Substitutions in a nanobody against a Piroplasmida MMS homologue

The starting design is a 112-residue nanobody modelled against a putative ubiquitin-conjugating enzyme (MMS homologue) from Piroplasmida, possibly just one domain of that protein. Its CDR3 lies across target strands and reaches the end of a helix, while CDR1, CDR2 and part of the framework meet neighboring strands and loops. All structures and binding effects here are calculated and would need testing in the laboratory.

Target sequence: MDEVKVPRSFKLIDELERGQKGCVSDGVSFGLERPDDITLTNWSCTILGYPGTNYENRIYCLSVVCDDDYPDKPPKLKFLTKISLTGVDSKGNVIAEYFSTLKYWKRQLTIESVLVDIRRQMSSHINRRLPQPEEGTTYD

Starting nanobody: EVQLVESGGGLVQAGGSLRLSCVASGIDVSSSWMAWYRQPPGNERDWVATIGSSSTRYADSVKGRFTVSRDNAKNTLYLQMNSLEPEDTATYYCWDFRRQIWGQGTLVTVSS

Predicted structure:
Amino acid sequence: MDEVKVPRSFKLIDELERGQKGCVSDGVSFGLERPDDITLTNWSCTILGYPGTNYENRIYCLSVVCDDDYPDKPPKLKFLTKISLTGVDSKGNVIAEYFSTLKYWKRQLTIESVLVDIRRQMSSHINRRLPQPEEGTTYD
Amino acid sequence: EVQLVESGGGLVQAGGSLRLSCVASGIDVSSSWMAWYRQPPGNERDWVATIGSSSTRYADSVKGRFTVSRDNAKNTLYLQMNSLEPEDTATYYCWDFRRQIWGQGTLVTVSS
Repeated sequence: MDEVKVPRSFKLIDELERGQKGCVSDGVSFGLERPDDITLTNWSCTILGYPGTNYENRIYCLSVVCDDDYPDKPPKLKFLTKISLTGVDSKGNVIAEYFSTLKYWKRQLTIESVLVDIRRQMSSHINRRLPQPEEGTTYD
Repeated sequence: EVQLVESGGGLVQAGGSLRLSCVASGIDVSSSWMAWYRQPPGNERDWVATIGSSSTRYADSVKGRFTVSRDNAKNTLYLQMNSLEPEDTATYYCWDFRRQIWGQGTLVTVSS
């Protein structure tokens, strides 16, 4: 049976429409950084900090890039809002090896999937009580 | 269809007060996660305050001076700014989490 592969543009248009209608997953949202980006490359995403953790009720903004190889390759993510989280380096870059959706990326996964995975990691034993930077500050 | 419109900005002396409004259409502010951001001249947009379903949070620089609230009957988000300082000079934007929609901004200038 032949595998049906959704073209990049169709997949990203579907993701854009889901984001525009409102996030269905807890605590994440996503959309284009610029509405006129016809290539659907640069995304502005947010994560609401996980309840019961030191991230609780903080808003985290991320820059997410889906280059020409998306969805065969995962998106690249960078936190704009400062965060102390395992797998995020001192410049805010999300390090793929620390997140299962990125490390074991498959083309059926989405921007939403990655954001949900990152948010869930906030609740892990190693992360949930990490001291956090001053709320709302950003990387340079 | 979904739109946020800020108003209430202007020129005010240091130590003064100002109330900003953000009127929403196409979304219901009563249960929305919304925020105020500000962009000082020549700088990046900074977070100011967040209002969620049961919580409010403030940047350290405005804590105790600014209050975020909403009026569900008018579908409006407010930012009450007291004890204004020249460093509060910025264009203030309201923002909606769910749709990631920004308003056009309203300029606040605080003179010494």

Residues are numbered sequentially along each chain, not by an antibody scheme. Each step alters the working design, the best one so far.

1. What does R57Y/F97G do? In the binder's CDR2, R57 touches target N57 and forms a salt bridge with E135. In CDR3, F97 rests against target G27, V28, S29, T46 and L48, and its backbone hydrogen-bonds to S29. The pair is predicted to weaken binding greatly, leaving no reliable pose. A charge pair and a broad ring contact vanish together, and either loss could be responsible.

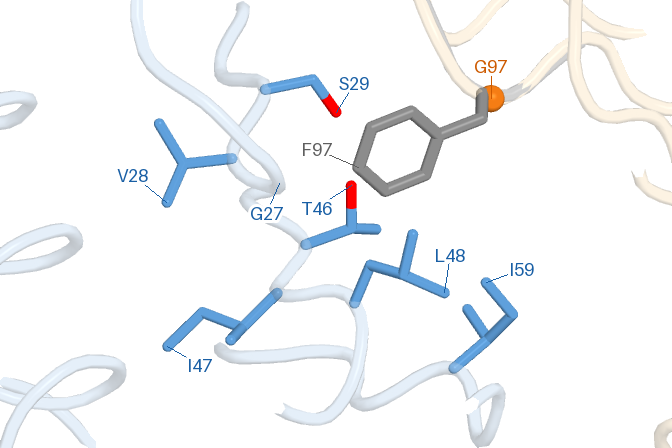
F97G laid onto the earlier pose near target G27, V28, S29, T46 and L48, with the old side chain gray, the new one orange and target residues blue. Each close-up shows one of several predicted models, with close polar atoms joined by dashes; the discussion ignores those that don't recur across predictions.

2. How does S55R/F97L fare? The binder's S55, in CDR2, only grazes target N57, while F97 covers the strand surface. Computed binding goes down sharply, and the model cannot place the binder with confidence. Leucine is hydrophobic but lacks a flat ring, and arginine may crowd its new surroundings.

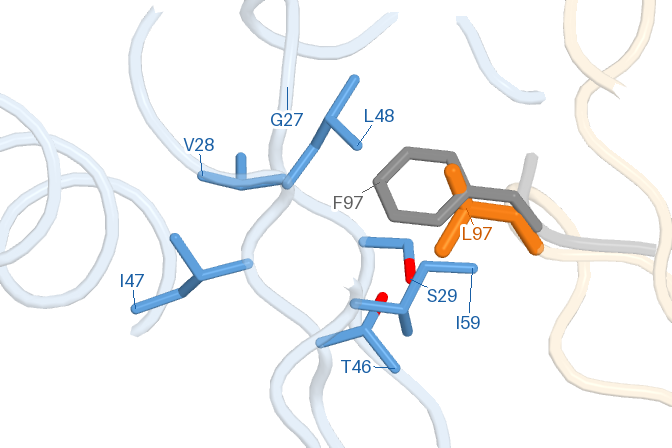
F97L beside target G27, V28, S29, T46 and L48.

3. What follows from D28T/V29I? Both binder residues belong to CDR1, and neither has a lasting contact with the target. Predicted affinity is essentially unchanged, and the starting sequence remains the working design. The new side chains also stay clear of the target, which probably explains why removing a charge and adding a little bulk count for so little.

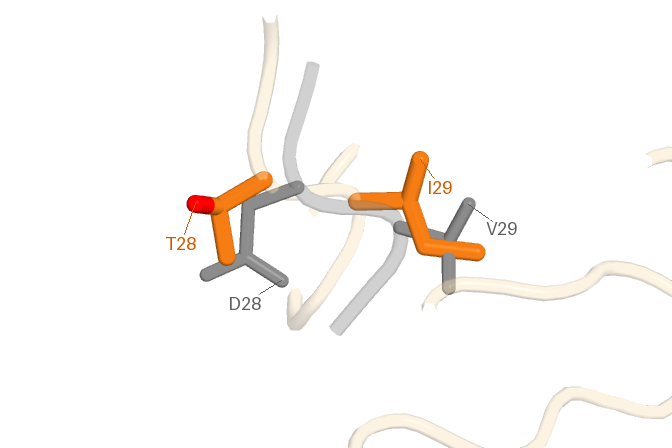
D28T/V29I, with no target residue close enough to be drawn.

4. What about S55K/F97P? These are again the binder's light contact with target N57 and its ring on the strands. The pair is computed to be strongly unfavorable, with no dependable pose. Proline removes the ring, restricts the loop and has no backbone NH to donate a hydrogen bond, though the lysine may also contribute.

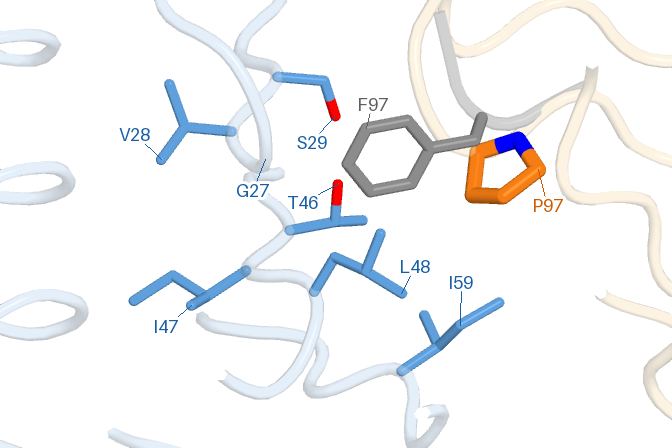
F97P among target G27, V28, S29, T46 and L48.

5. Where does T50D/Q100H lead? The binder's T50, in CDR2, brushes target I59, and Q100, in CDR3, lies against target S29 and F30. Predicted affinity decreases steeply, and the binder finds no settled position. Aspartate may be costly to bury beside the hydrophobic I59, or histidine may fit poorly along the strand.

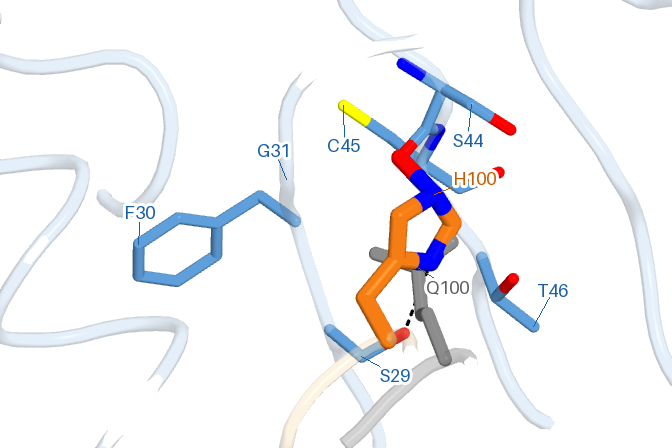
Q100H near target S29, F30, S44 and T46.

6. What is the effect of W33F/R98V? The binder's W33, in CDR1, leans on target L48 and N57, and R98, in CDR3, meets target G22. The substitutions are predicted to diminish binding severely, and no trustworthy pose emerges. Phenylalanine may cover too little of the surface, while valine trades a long, charged side chain for a short, branched one.

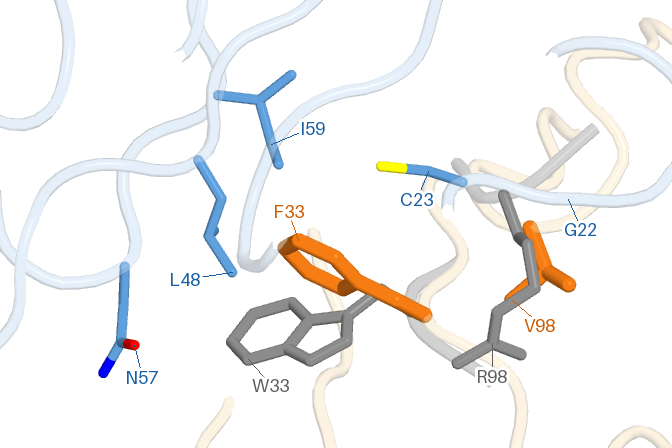
W33F/R98V laid onto the earlier pose, with target G22, L48, N57 and I59.

7. How does the target respond to R99N/Q100S? The binder's R99, in CDR3, hydrogen-bonds to the backbone of target Q20 and touches K21 in the helix. Beside it, Q100 contacts target S29 and F30. Computed binding goes down a long way, and the placement becomes uncertain. Both replacements are polar but shorter, so they may fall short of these partners.

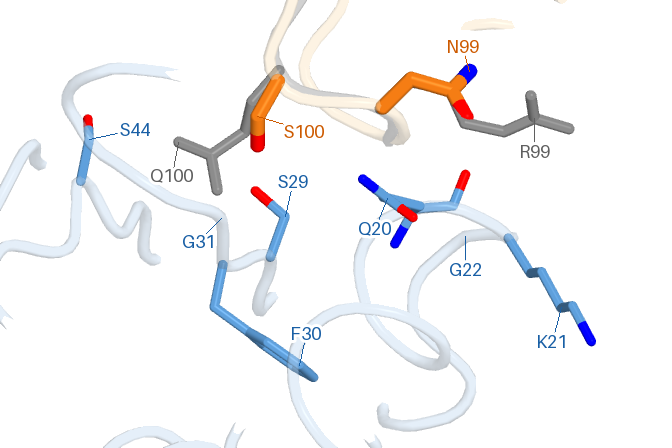
R99N/Q100S laid onto the earlier pose near target Q20, K21, S29 and F30.

8. What happens with R57S/F97S? Serine replaces both the binder arginine paired with target E135 and the binder ring spanning G27 to S29, T46 and L48. This is predicted to weaken binding drastically, without a credible pose. Serine supplies neither positive charge nor much nonpolar surface, so both patches probably lose their hold.

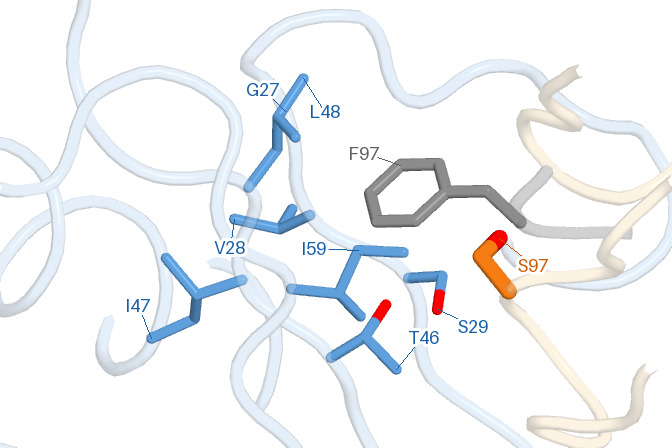
F97S facing target G27, V28, S29, T46 and L48.

9. And R99K/Q100L? The binder's R99 reaches target Q20 and K21, and Q100 sits on target S29 and F30. Predicted affinity decreases greatly, and the model settles on no clear arrangement. Lysine keeps the charge but lacks arginine's flat, hydrogen-bonding guanidinium group, and leucine gives up a polar amide. This step alone cannot separate the two.

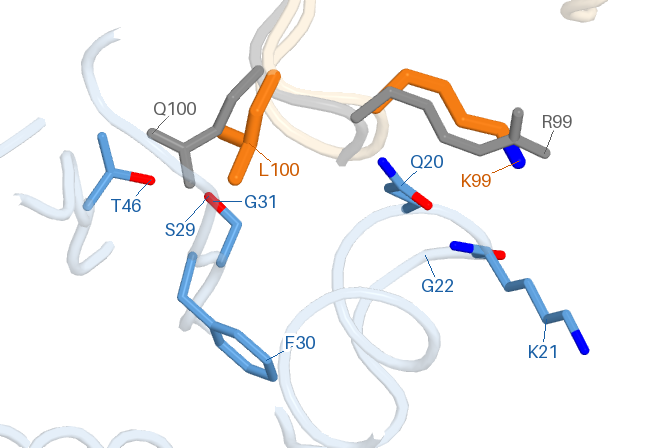
R99K/Q100L laid onto the earlier pose beside target Q20, K21, S29 and F30.

10. What comes of F97W/Q100L? The binder's F97 stretches from target G27 across to T46 and L48, with Q100 nearby on S29 and F30. Computed binding stays about level, so the pair is not carried forward. W97 keeps target G27, V28, S29 and the backbone hydrogen bond but loses T46 and L48. L100 adds target S44 to the old contacts, and binder W33 gains target I59. Gains and losses may cancel. Since leucine is tolerated here, R99K becomes the likelier cause in step 9, unless W97 is compensating.

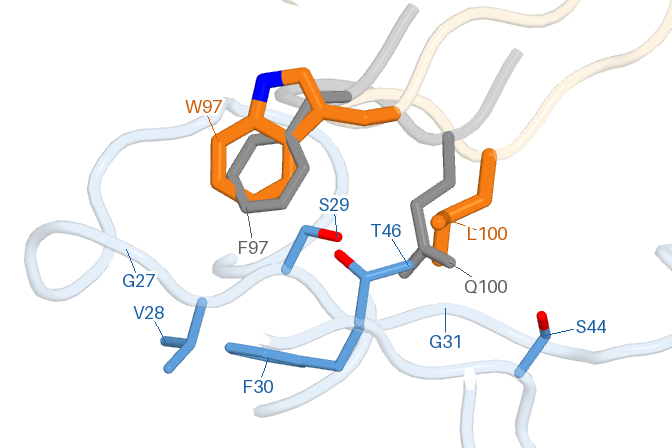
F97W/Q100L with target G27, V28, S29, F30, S44 and T46.

11. What does S30K/R98K bring? The binder's S30, in CDR1, makes no steady contact, and R98 touches target G22. The pair is predicted to strengthen binding and becomes the working design. K98 still meets G22 and K30 stays off the target, so the contacts do not explain the gain. The added positive charge might suit the target's acidic residues from a distance, but neither substitution can be credited alone.

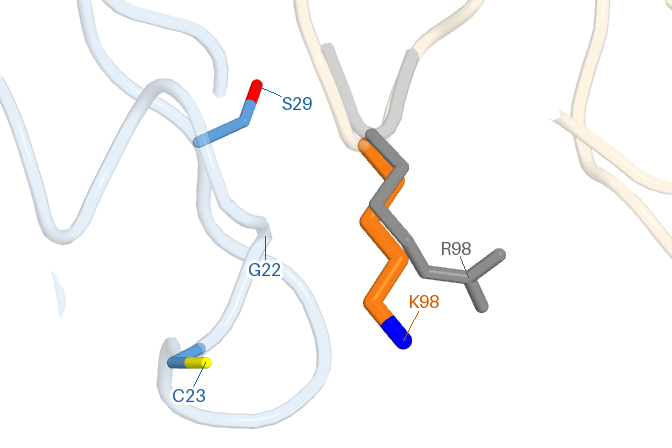
R98K near target G22, C23 and S29.

12. How does S31N/T50H turn out? The binder's S31, in CDR1, has no regular partner, and T50 only skims target I59. Predicted affinity increases, and both substitutions join S30K/R98K in the working design. H50 rests on I59 and hydrogen-bonds to the backbone of target N57, and binder W33 now reaches I59 too. Histidine offers a flat face and a polar edge, which may suit this mixed site better than the aspartate of step 5. N31 makes no steady contact, so H50 is the likelier contributor, though it is not tested alone.

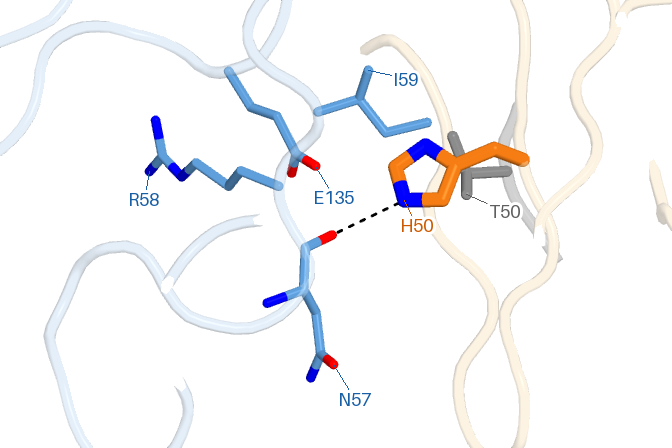
T50H beside target N57, R58, I59 and E135.

13. What does R57V/F97N do in this setting? The binder's R57 still pairs with target E135, near the like-charged target R58, and F97 still covers the strands. The combination is computed to be highly unfavorable, and no convincing pose remains. Any relief of repulsion from R58 appears outweighed by losing the salt bridge, the aromatic surface or both.

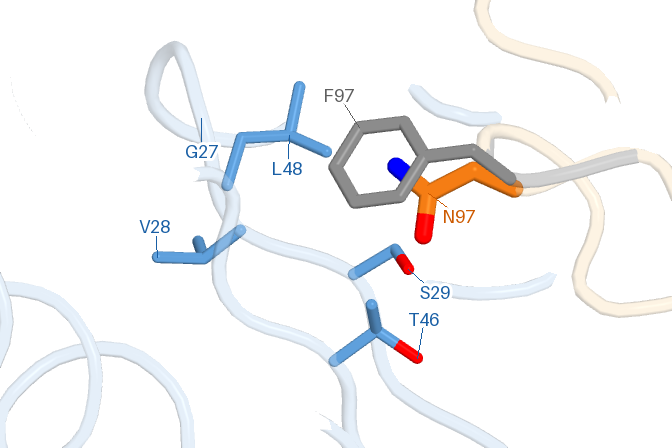
F97N laid onto the earlier pose, with target G27, V28, S29, T46 and L48.

14. What is the result of R57Q/K98G? The binder's R57 contacts target N57 and E135, and K98 contacts target G22. Computed binding goes down heavily, with the pose left in doubt. F97 is intact this time, so its ring is apparently not enough. Glutamine cannot form the salt bridge, and glycine may loosen CDR3.

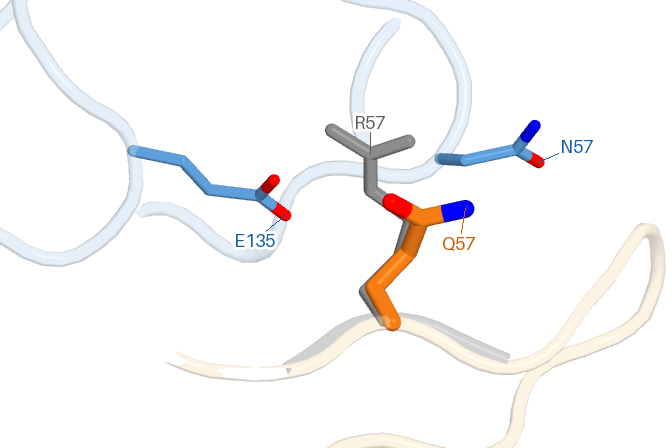
R57Q laid onto the earlier pose near target N57 and E135.

15. How does R57G/Q100R compare? The binder's R57 holds target E135, while Q100 now hydrogen-bonds to target S29 and T46 as well as touching F30. The pair is predicted to diminish binding greatly, and the binder cannot be placed reliably. Glycine abandons the charge pair, and arginine may be too long for the hydrogen bonds that glutamine makes.

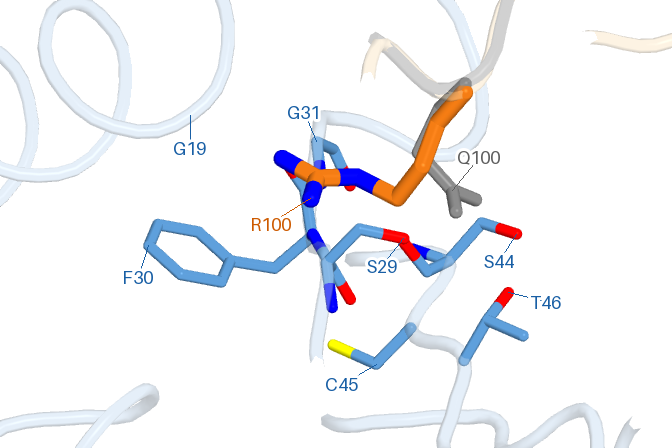
Q100R laid onto the earlier pose among target S29, F30, S44 and T46.

16. Where does W33Q/R99Q take the design? The binder's W33 spans target L48, N57 and I59, and R99 lies along target Q20 and K21, hydrogen-bonded to the Q20 backbone. Predicted affinity decreases sharply, with no well-defined pose. Glutamine is probably poor cover for leucine and isoleucine, and at binder position 99 it lacks arginine's reach and charge.

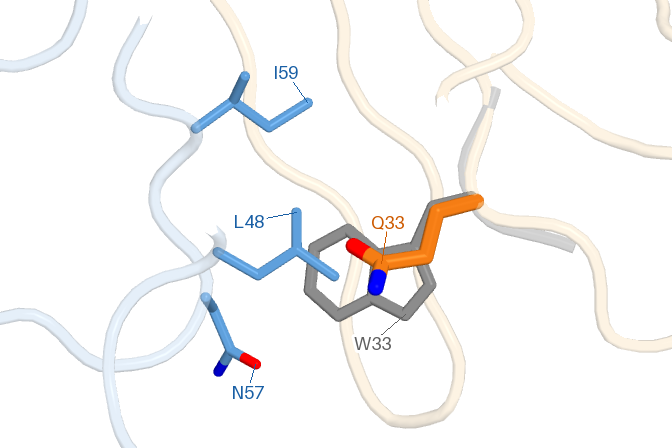
W33Q laid onto the earlier pose beside target L48, N57 and I59.

17. What follows from F97Y/R99N? The binder's F97 sits on target G27 to S29, T46 and L48, and R99 engages the helix at Q20 and K21. The pair is predicted to weaken binding greatly, and its placement is unreliable. Tyrosine's hydroxyl might be awkward to bury, but R99N also appears in step 7 and could account for the loss by itself.

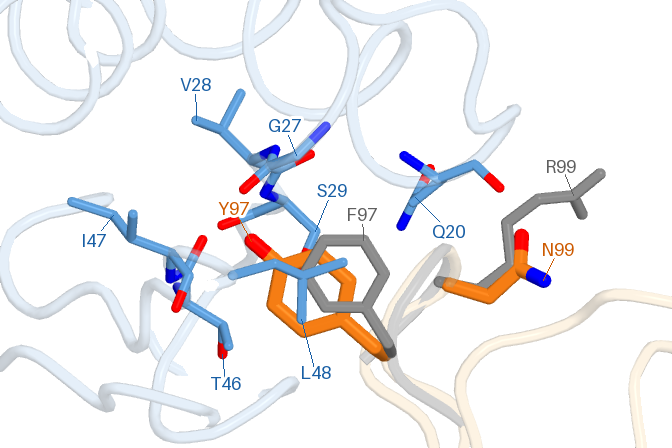
F97Y/R99N laid onto the earlier pose near target Q20, S29, T46 and L48.

18. What about W33L/K98T? The binder's W33 covers target L48, N57 and I59, and K98 meets target G22. Computed binding goes down steeply, and no secure pose is found. Leucine offers much less surface than tryptophan. Threonine, like valine and glycine earlier, removes the length and charge at binder position 98, so either substitution could matter.

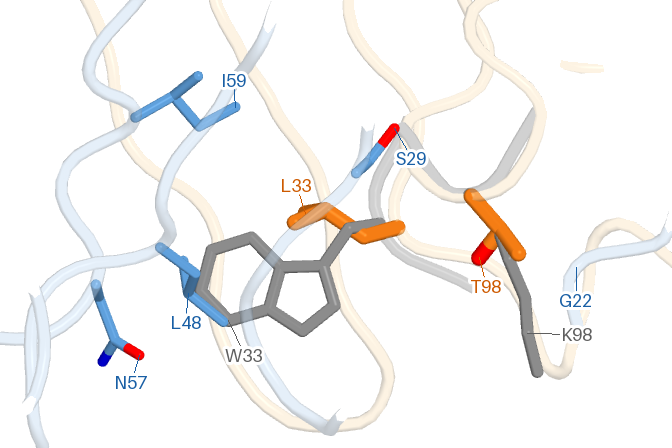
W33L/K98T laid onto the earlier pose, with target G22, L48, N57 and I59.

The best design overall is the one from step 12, carrying S30K/S31N/T50H/R98K. It is predicted to bind far better than the start, although its modelled interface is only moderately certain.

Final nanobody: EVQLVESGGGLVQAGGSLRLSCVASGIDVKNSWMAWYRQPPGNERDWVAHIGSSSTRYADSVKGRFTVSRDNAKNTLYLQMNSLEPEDTATYYCWDFKRQIWGQGTLVTVSS

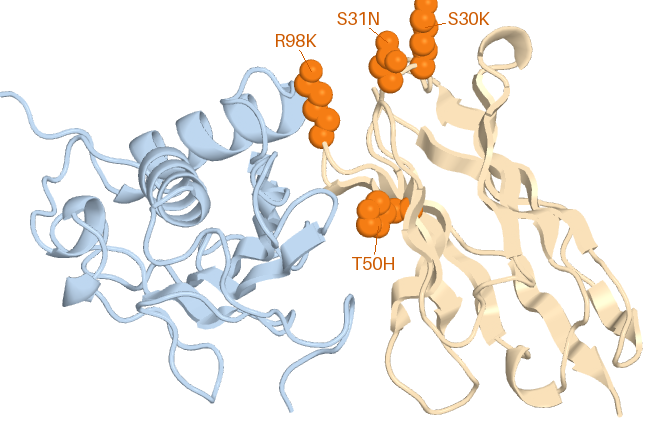
The whole final complex, with the target pale blue, the binder pale orange and side chains that differ from the start as orange spheres.

What does this target want from a binder? Every step changes two residues, so the preferences at single positions are inferences. The predictions favor large aromatic side chains over the target's strands: binder W33 on L48 and I59, the untested W95 on T46 and I59, and F97 on G27 to S29, T46 and L48. Tryptophan at binder position 97 is tolerated alongside L100. They also favor histidine at binder position 50, touching target I59 and hydrogen-bonding to the N57 backbone.

Around that center, the predictions favor binder R57 for the salt bridge to target E135, R99 for the Q20 backbone, and a long, positive side chain at 98, with lysine in the best design. Binder Q100 hydrogen-bonds to target S29 and T46, and the small S55 to target N57. The framework's W47 rests on target E135 and G136 but is never varied.

The predictions argue against replacing binder W33, R57 or R99, putting a nonaromatic residue at 97, or shortening 98. Aspartate at 50, long basic residues at 55, and histidine, serine or arginine at 100 also appear only in strongly unfavorable pairs. Binder positions 28 to 31, which stay off the target, seem to leave the most room for change.